# Designing a minibinder against a GrpB family protein

Our target is a GrpB family protein.

Target sequence: MLGLKRGIVKLHPYTNEWKRLYEEEKNLLWSSIGNYVVDIQHIGSTSIPGIEAKPIIDIMVGVRNLEDGEKCVEFLEKLGYEYKGEHGIPGRLFFAKGDSTMRTHHLHMVEWNSDFWRNHLLFRNYLRKHEDVAEEYLKLKRELAEKFAKDRDAYTAGKADFIQRVLKKADISGE

Starting binder sequence: QNEEDLSPDEEEELQEERAYKKLVKEGKEEQAEYKRRYGASDAEVRRRLRNYDTLLAIIATFSQ

Predicted starting complex, target first:
Amino acid sequence: MLGLKRGIVKLHPYTNEWKRLYEEEKNLLWSSIGNYVVDIQHIGSTSIPGIEAKPIIDIMVGVRNLEDGEKCVEFLEKLGYEYKGEHGIPGRLFFAKGDSTMRTHHLHMVEWNSDFWRNHLLFRNYLRKHEDVAEEYLKLKRELAEKFAKDRDAYTAGKADFIQRVLKKADISGE
Amino acid sequence: QNEEDLSPDEEEELQEERAYKKLVKEGKEEQAEYKRRYGASDAEVRRRLRNYDTLLAIIATFSQ
């Protein structure tokens, strides 16, 4: 089991279907938990045109506070989400949708306009605007997936430096 | 979740959680050590060390 499927990141070419699937799920979320929600955003690699990614739609839901976020749990479970708590990231409530054999969506519930919220949008918007940087990120992901096929920790850590450099550039440019 | 029943996606999620917990622990240790060694304020620690909250936020959604 170690290394098989675990260390192999299956990247699919970008498709406009990801945007459509995000919009469809966003509409369901607004109808279900809109009373608690400030904003909903498409994040992660599927939100950046031209980038290969795992075909799991990452959604960021902004709430006024995490107490309101906790109130969403039962409603999201009725939409097919499995609630996984903070899942290793303090201040982020994590939900996974899809059956045990294939996930379709990951939902990240955070306080609206928190550092989590702002920095994800800053990173996403920078890559959307700077295609050369987005391509550089894709190359990095491919290299890390090959080099650290059996070491998830090293794969994750290898991306951190790149992400931090992009955020510094984006912050300086005011984007 | 029982590790012998995990799907590939569930197994990946578990391994990501472990990686994130390790990064959080390391970041907290680094911040605590810096404060202890230099008597720094929370603001100064944040300025001098990687903002691990920012790093974790991005890693969590772009780890894929």

Every structure here is a computed model of target and binder, and every outcome is a prediction rather than a measurement.

## 1. T61→Q

We begin in the binder's second helix with T61→Q, which ranks lower than the starting design, our reference. The threonine rests against target I43, H108 and H120, and hydrogen-bonds to H120. With glutamine, the model cannot settle on a reliable arrangement. The site may need a compact side chain, so we keep threonine.

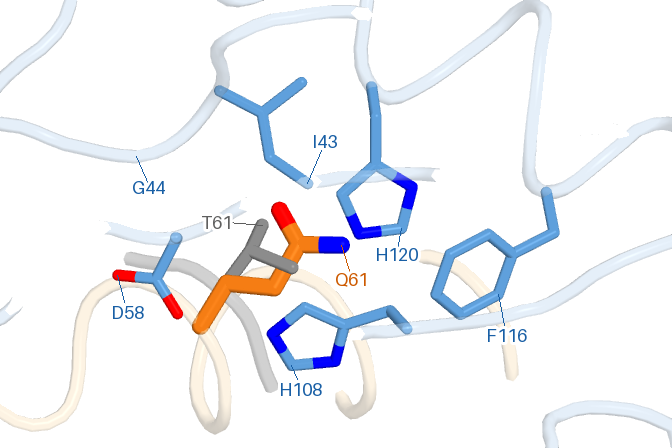
T61→Q, with the old side chain in gray, the new one in orange, and target residues including I43, H108 and H120 in blue. Here and below, any dashes link polar atoms that lie close in one sampled model; the description keeps to bonds found in a majority of the models.

## 2. S7→G

S7→G, in the loop before the first helix, is predicted to strengthen binding. Serine touches target T101 and hydrogen-bonds to the backbone of S100. Glycine bonds to S100 through its own backbone, while binder P8 and D9 now meet T101, and D9 gains a backbone bond to S100. Glycine's flexibility plausibly lets the chains lie closer. This variant becomes the reference.

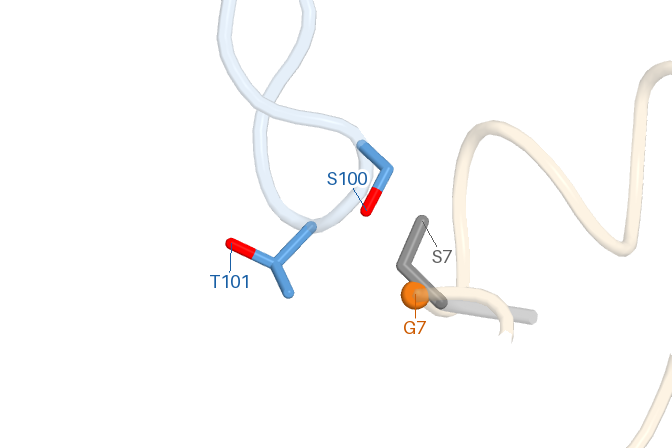
S7→G beside target S100 and T101.

## 3. E13→V

Moving into the first helix, we try E13→V, and predicted affinity falls sharply. Consider what the glutamate does: it forms salt bridges with target K84 and R103, hydrogen-bonds to H106, touches F94, and bonds to H87 through its backbone. Valine, which has no dependable placement, offers neither the charge nor the reach for that network. E13 stays.

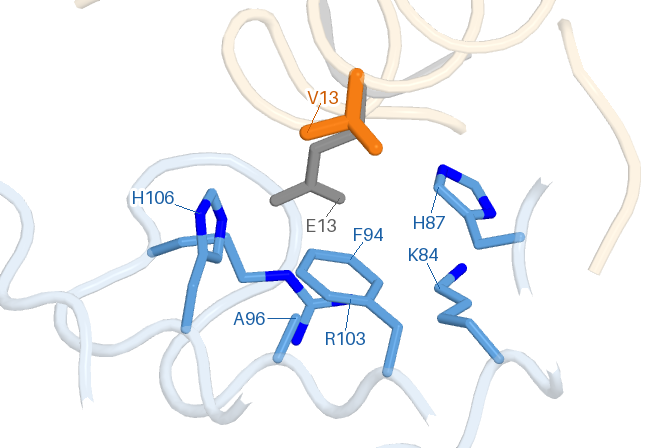
E13→V among target K84, H87, F94, R103 and H106.

## 4. L55→H

L55→H, in the second helix, is expected to reduce affinity. Leucine lies across A160, I163 and Q164 on a target helix; histidine retains only A160. Binder F62 gains contact with target I163, but other interactions go, including the salt bridge from binder R50 to target D115. A polar ring probably fits this largely nonpolar patch less well, and we keep leucine.

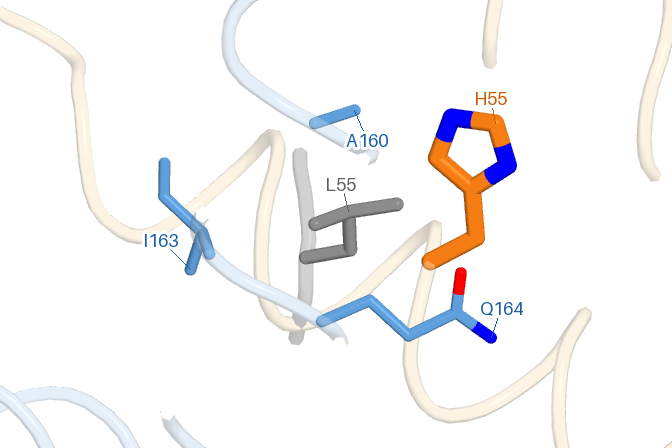
L55→H against target A160, I163 and Q164.

## 5. E13→W

Back at position 13, E13→W ranks far lower than the reference. The model gives tryptophan no trustworthy position, and a neutral ring cannot replace the salt bridges to target K84 and R103. Small and large hydrophobic residues have now both fared poorly, which suggests that the carboxylate is what matters. We retain glutamate.

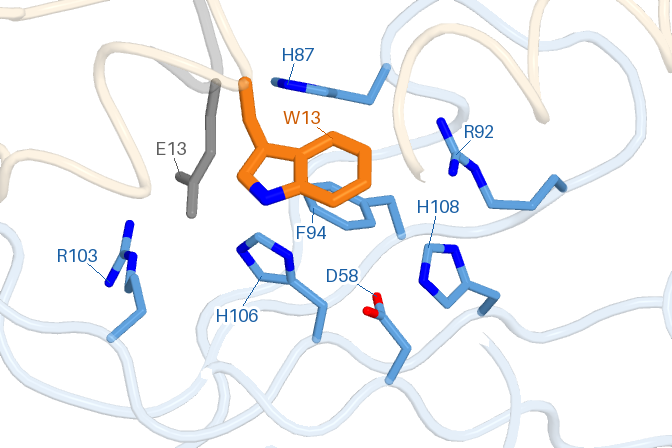
E13→W laid onto the reference's pose, with target H87, F94, R103 and H106.

## 6. Q15→E

With Q15→E in the first helix, predicted affinity is essentially unchanged. You might expect the new charge to pair with target R152, but glutamate only grazes it, just as glutamine does. A new contact between binder D53 and target P90 brings no evident benefit either. The reference stands.

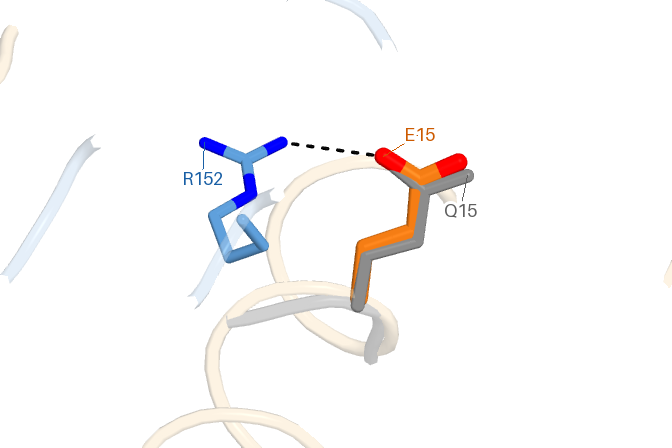
Q15→E near target R152.

## 7. E17→L

Two residues along, E17→L is predicted to weaken binding greatly. The glutamate leans against H87 in a target loop, whereas leucine cannot be placed with confidence. Perhaps this spot prefers a polar side chain, though that contact alone hardly explains so large a penalty. We leave E17 in place.

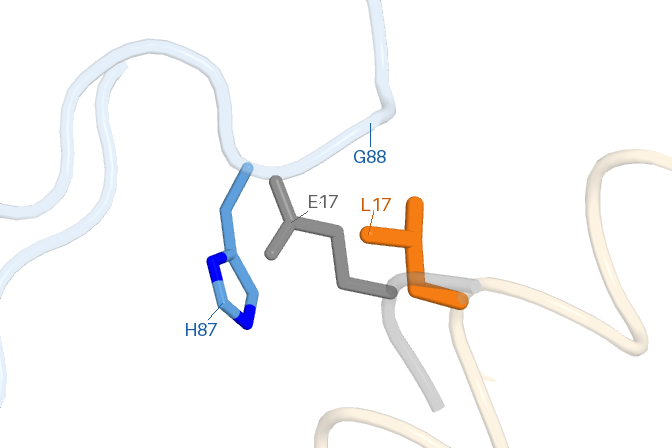
E17→L beside target H87 and G88.

## 8. E16→R

Next door, the charge reversal E16→R is expected to reduce affinity severely. Glutamate lies against target R152 and forms a salt bridge with it. Arginine has no reliable modeled position, and repulsion between the positive side chains is a reasonable inference. We set this variant aside.

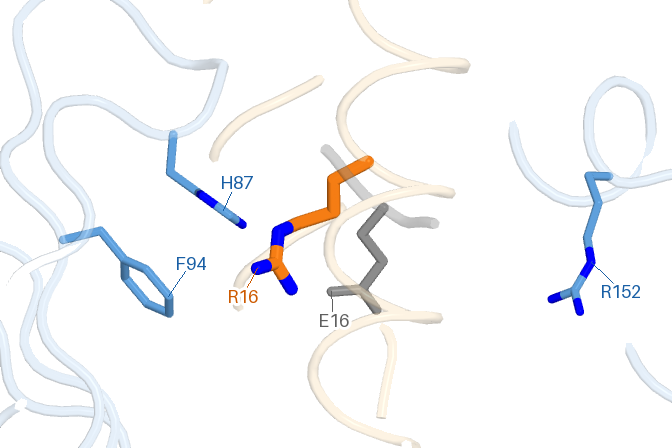
E16→R with target H87, F94 and R152.

## 9. T54→F

T54→F puts an aromatic ring on the second helix and ranks about level with the reference. Threonine touches target N119; phenylalanine meets D115 instead, and binder Q64 loses touch with target K54. The extra bulk seems to move the contact without adding value, so threonine remains.

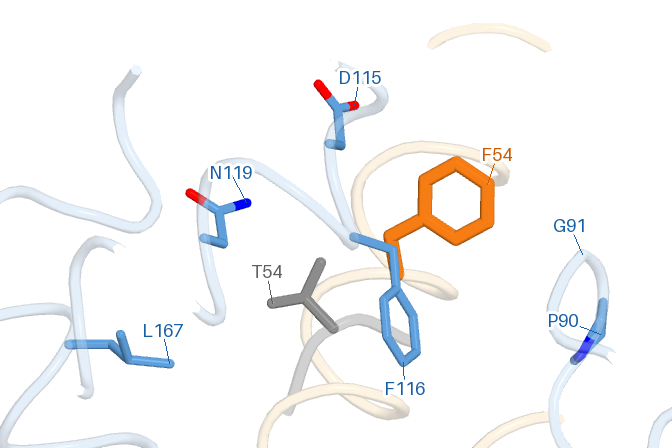
T54→F near target D115, F116 and N119.

## 10. E17→A

We return to position 17 with E17→A, which is predicted to impair binding, though less than leucine. Alanine still touches target H87. Elsewhere, some contacts form, but binder E11 loses a salt bridge to target R6, and binder L23 parts from target T156. Both replacements remove a charge, hinting that it helps in a way the local contacts don't reveal. We keep E17.

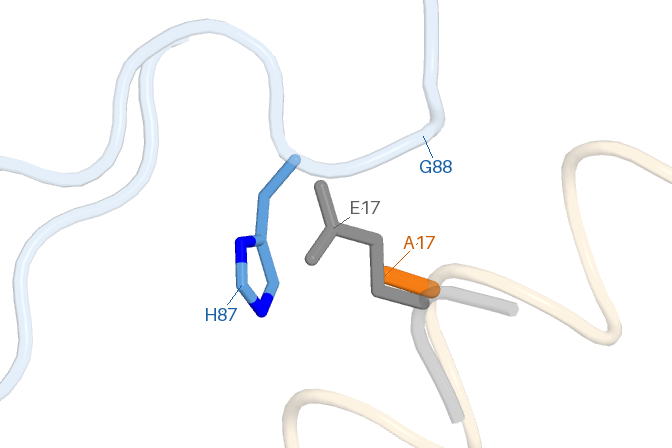
E17→A beside target H87 and G88.

## 11. I59→A

Now we trim the second helix with I59→A, and predicted affinity rises. Isoleucine touches target T156, A160 and I163; alanine sits against K159 and hydrogen-bonds to it through the binder backbone. On the first helix, K22 and L23 gain contact with target D153, and L23 with A157, although binder R50 loses its bridge to target D115. Less bulk may let both helices settle against this surface. We take this as the reference.

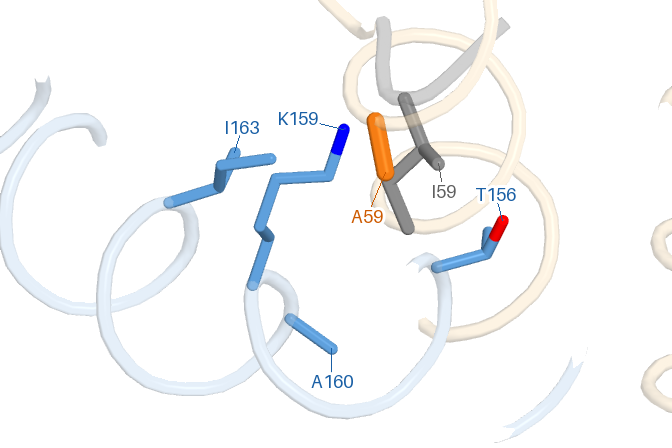
I59→A among target T156, K159, A160 and I163.

## 12. Y20→L

Y20→L, in the first helix, is expected to enhance affinity. Both side chains lie against G88 and I89 in a target loop, so the differences are elsewhere. Binder V24 meets target P90, binder T61 meets target D58, and the R50 salt bridge returns, while some contacts lapse, such as binder E13 with target F94. The smaller leucine may seat the helix more comfortably. It joins the reference.

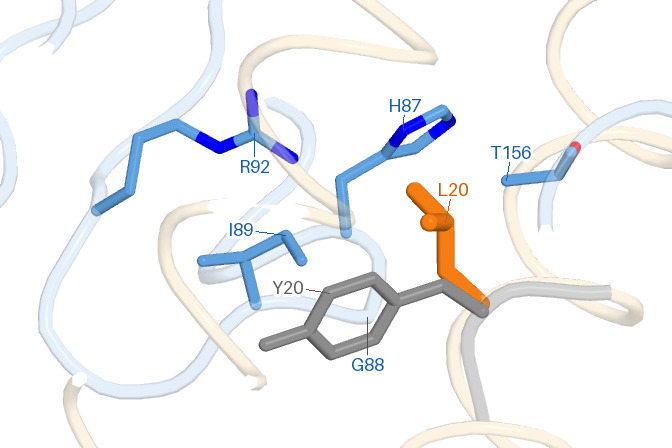
Y20→L with target H87, G88 and I89.

## 13. E16→Q

Neutralizing position 16 with E16→Q leaves predicted affinity about where it is. The salt bridge to target R152 disappears, and glutamine finds no lasting partner. So the bridge looks dispensable here, and arginine's earlier penalty more likely reflects its positive charge or its size. The reference keeps glutamate.

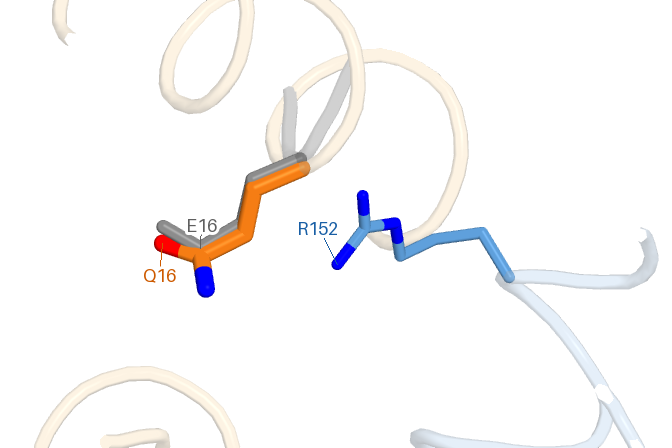
E16→Q near target R152.

## 14. S63→W

In the binder's tail, S63→W ranks lower. Serine makes a backbone hydrogen bond to target Y155. Tryptophan trades that bond for contact with Y155 and K159, and the neighboring binder residue, F62, loses touch with target I43. The large ring may disturb how the tail sits, so serine stays.

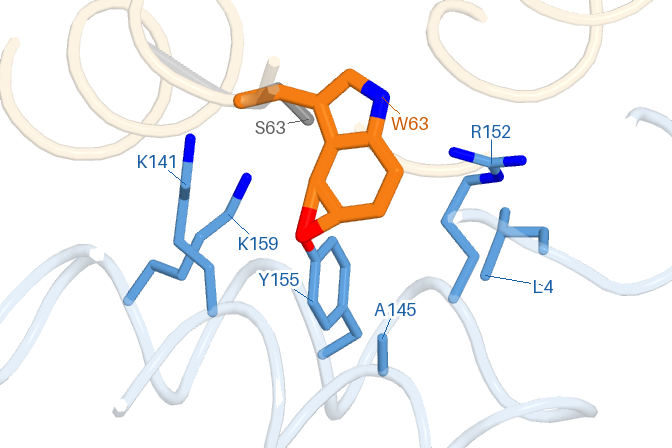
S63→W among target K141, Y155 and K159.

## 15. K22→H

K22→H, in the first helix, is predicted to leave binding much the same. Lysine forms a salt bridge with target D153, and histidine stays against that aspartate with a hydrogen bond. One polar interaction apparently stands in for the other. We continue with lysine.

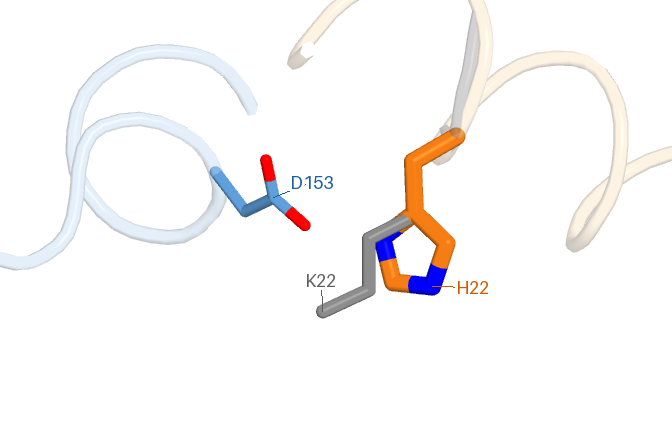
K22→H beside target D153.

## 16. E12→Q

Earlier in that helix, E12→Q ranks alongside the reference. Glutamate's salt bridge to target R152 gives way to a hydrogen bond from glutamine to target K54. The change of partners seems to be a roughly even trade, and we don't carry it forward.

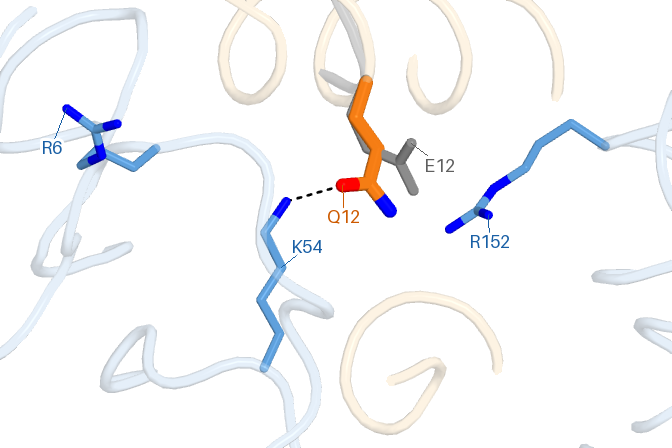
E12→Q with target R6, K54 and R152.

## 17. E11→R and D53→I

Here we change both helices, with E11→R in the first and D53→I in the second, and the pair is predicted to improve binding. Position 11 has no consistent target contact before or after. At 53, aspartate only brushes target I89 and P90, whereas isoleucine rests against them. That hydrophobic match is an appealing explanation, but neither change is tested alone, so we cannot assign the credit. Both enter the reference.

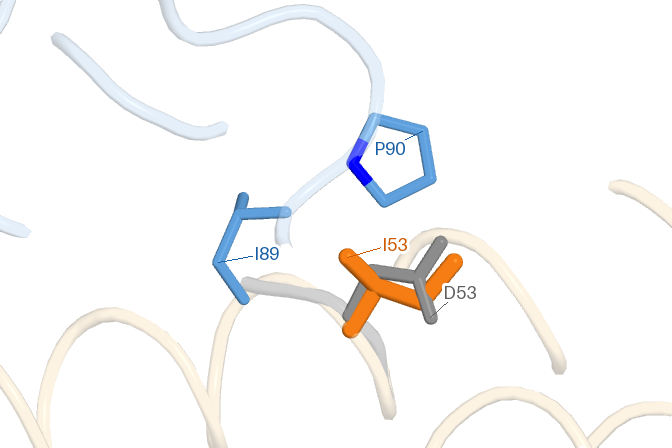
D53→I against target I89 and P90.

## 18. D9→A

Near the start of the first helix, D9→A leaves predicted affinity steady. Alanine gives up the salt bridge to target K54, the contact with M102 and the hydrogen bond to the R103 backbone. Binder G7, E10 and E13 lose interactions too. The backbone bond to target S100 and contacts with T101 and R103 survive, but why the losses cost so little is unclear. We retain aspartate.

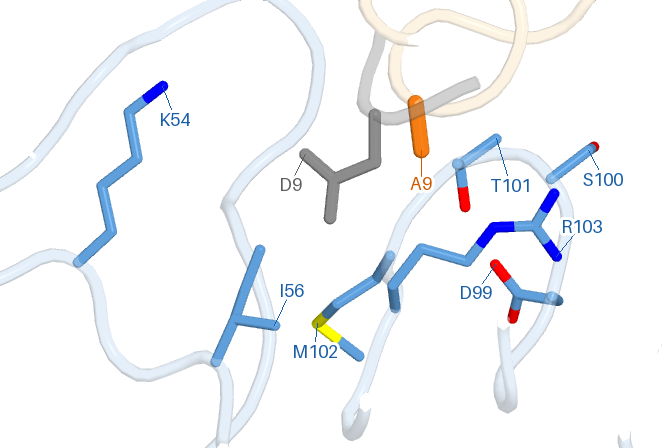
D9→A with target K54, S100, T101, M102 and R103.

## 19. L23→Y

L23→Y, farther along the first helix, ranks about the same as the reference. Leucine touches target D153, T156 and A157. Tyrosine drops A157 but hydrogen-bonds to D153 and to the backbone of R152 and D153, while binder A19 and K22 no longer rest against D153. Gains and losses appear to cancel, and leucine stays.

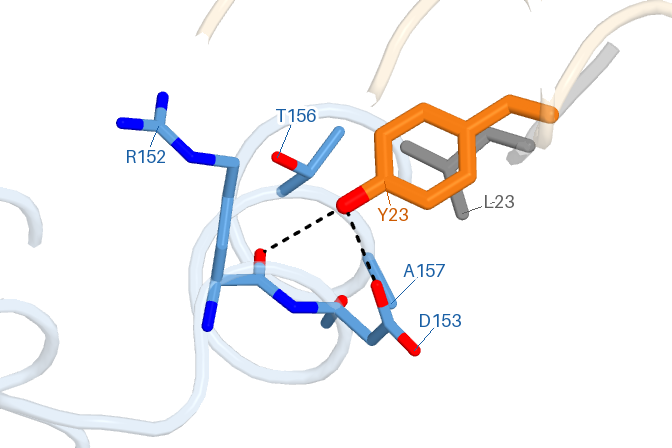
L23→Y among target R152, D153, T156 and A157.

## What the predictions favor

The best design overall is variant 17, which carries S7→G, E11→R, Y20→L, D53→I and I59→A. It ranks far higher than the start, and its interface is modeled with confidence.

Final binder sequence: QNEEDLGPDEREELQEERALKKLVKEGKEEQAEYKRRYGASDAEVRRRLRNYITLLAIAATFSQ

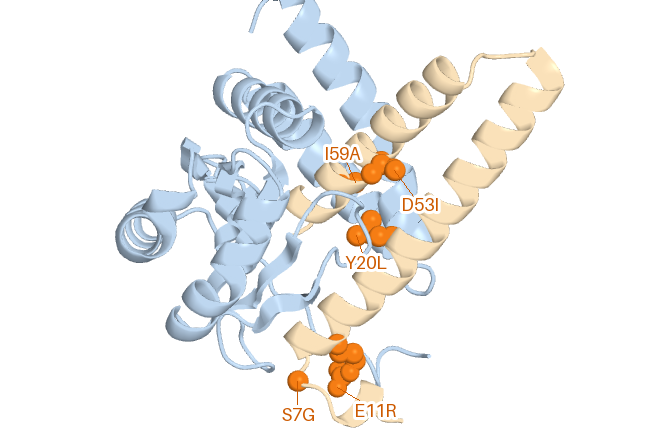
The whole final complex, with the target in pale blue, the binder in pale orange, and side chains that differ from the start as orange spheres.

So what does this target want from a binder? Along the first helix, the predictions favor glutamate at 13, facing target K84, R103 and H106, and glutamate at 17, beside target H87. They prefer leucine to tyrosine at 20, and glycine to serine at 7, where the binder's backbone meets a target loop. Salt bridges are not equally valuable: those from binder positions 9, 12, 16 and 22 can each be given up at little predicted cost.

Along the second helix, the predictions favor a close fit from modest side chains: threonine at 61 by target H120, leucine at 55 against target A160 and I163, and alanine at 59 by target K159. Isoleucine at 53, on target I89 and P90, is favored in combination with arginine at 11. Binder I58 and F62 also make broad contact around target F123, although no variant tests them.

Finally, the predictions argue against nonpolar replacements at binder positions 13 and 17, arginine at 16 opposite target R152, histidine at 55, and larger side chains at 61 and 63.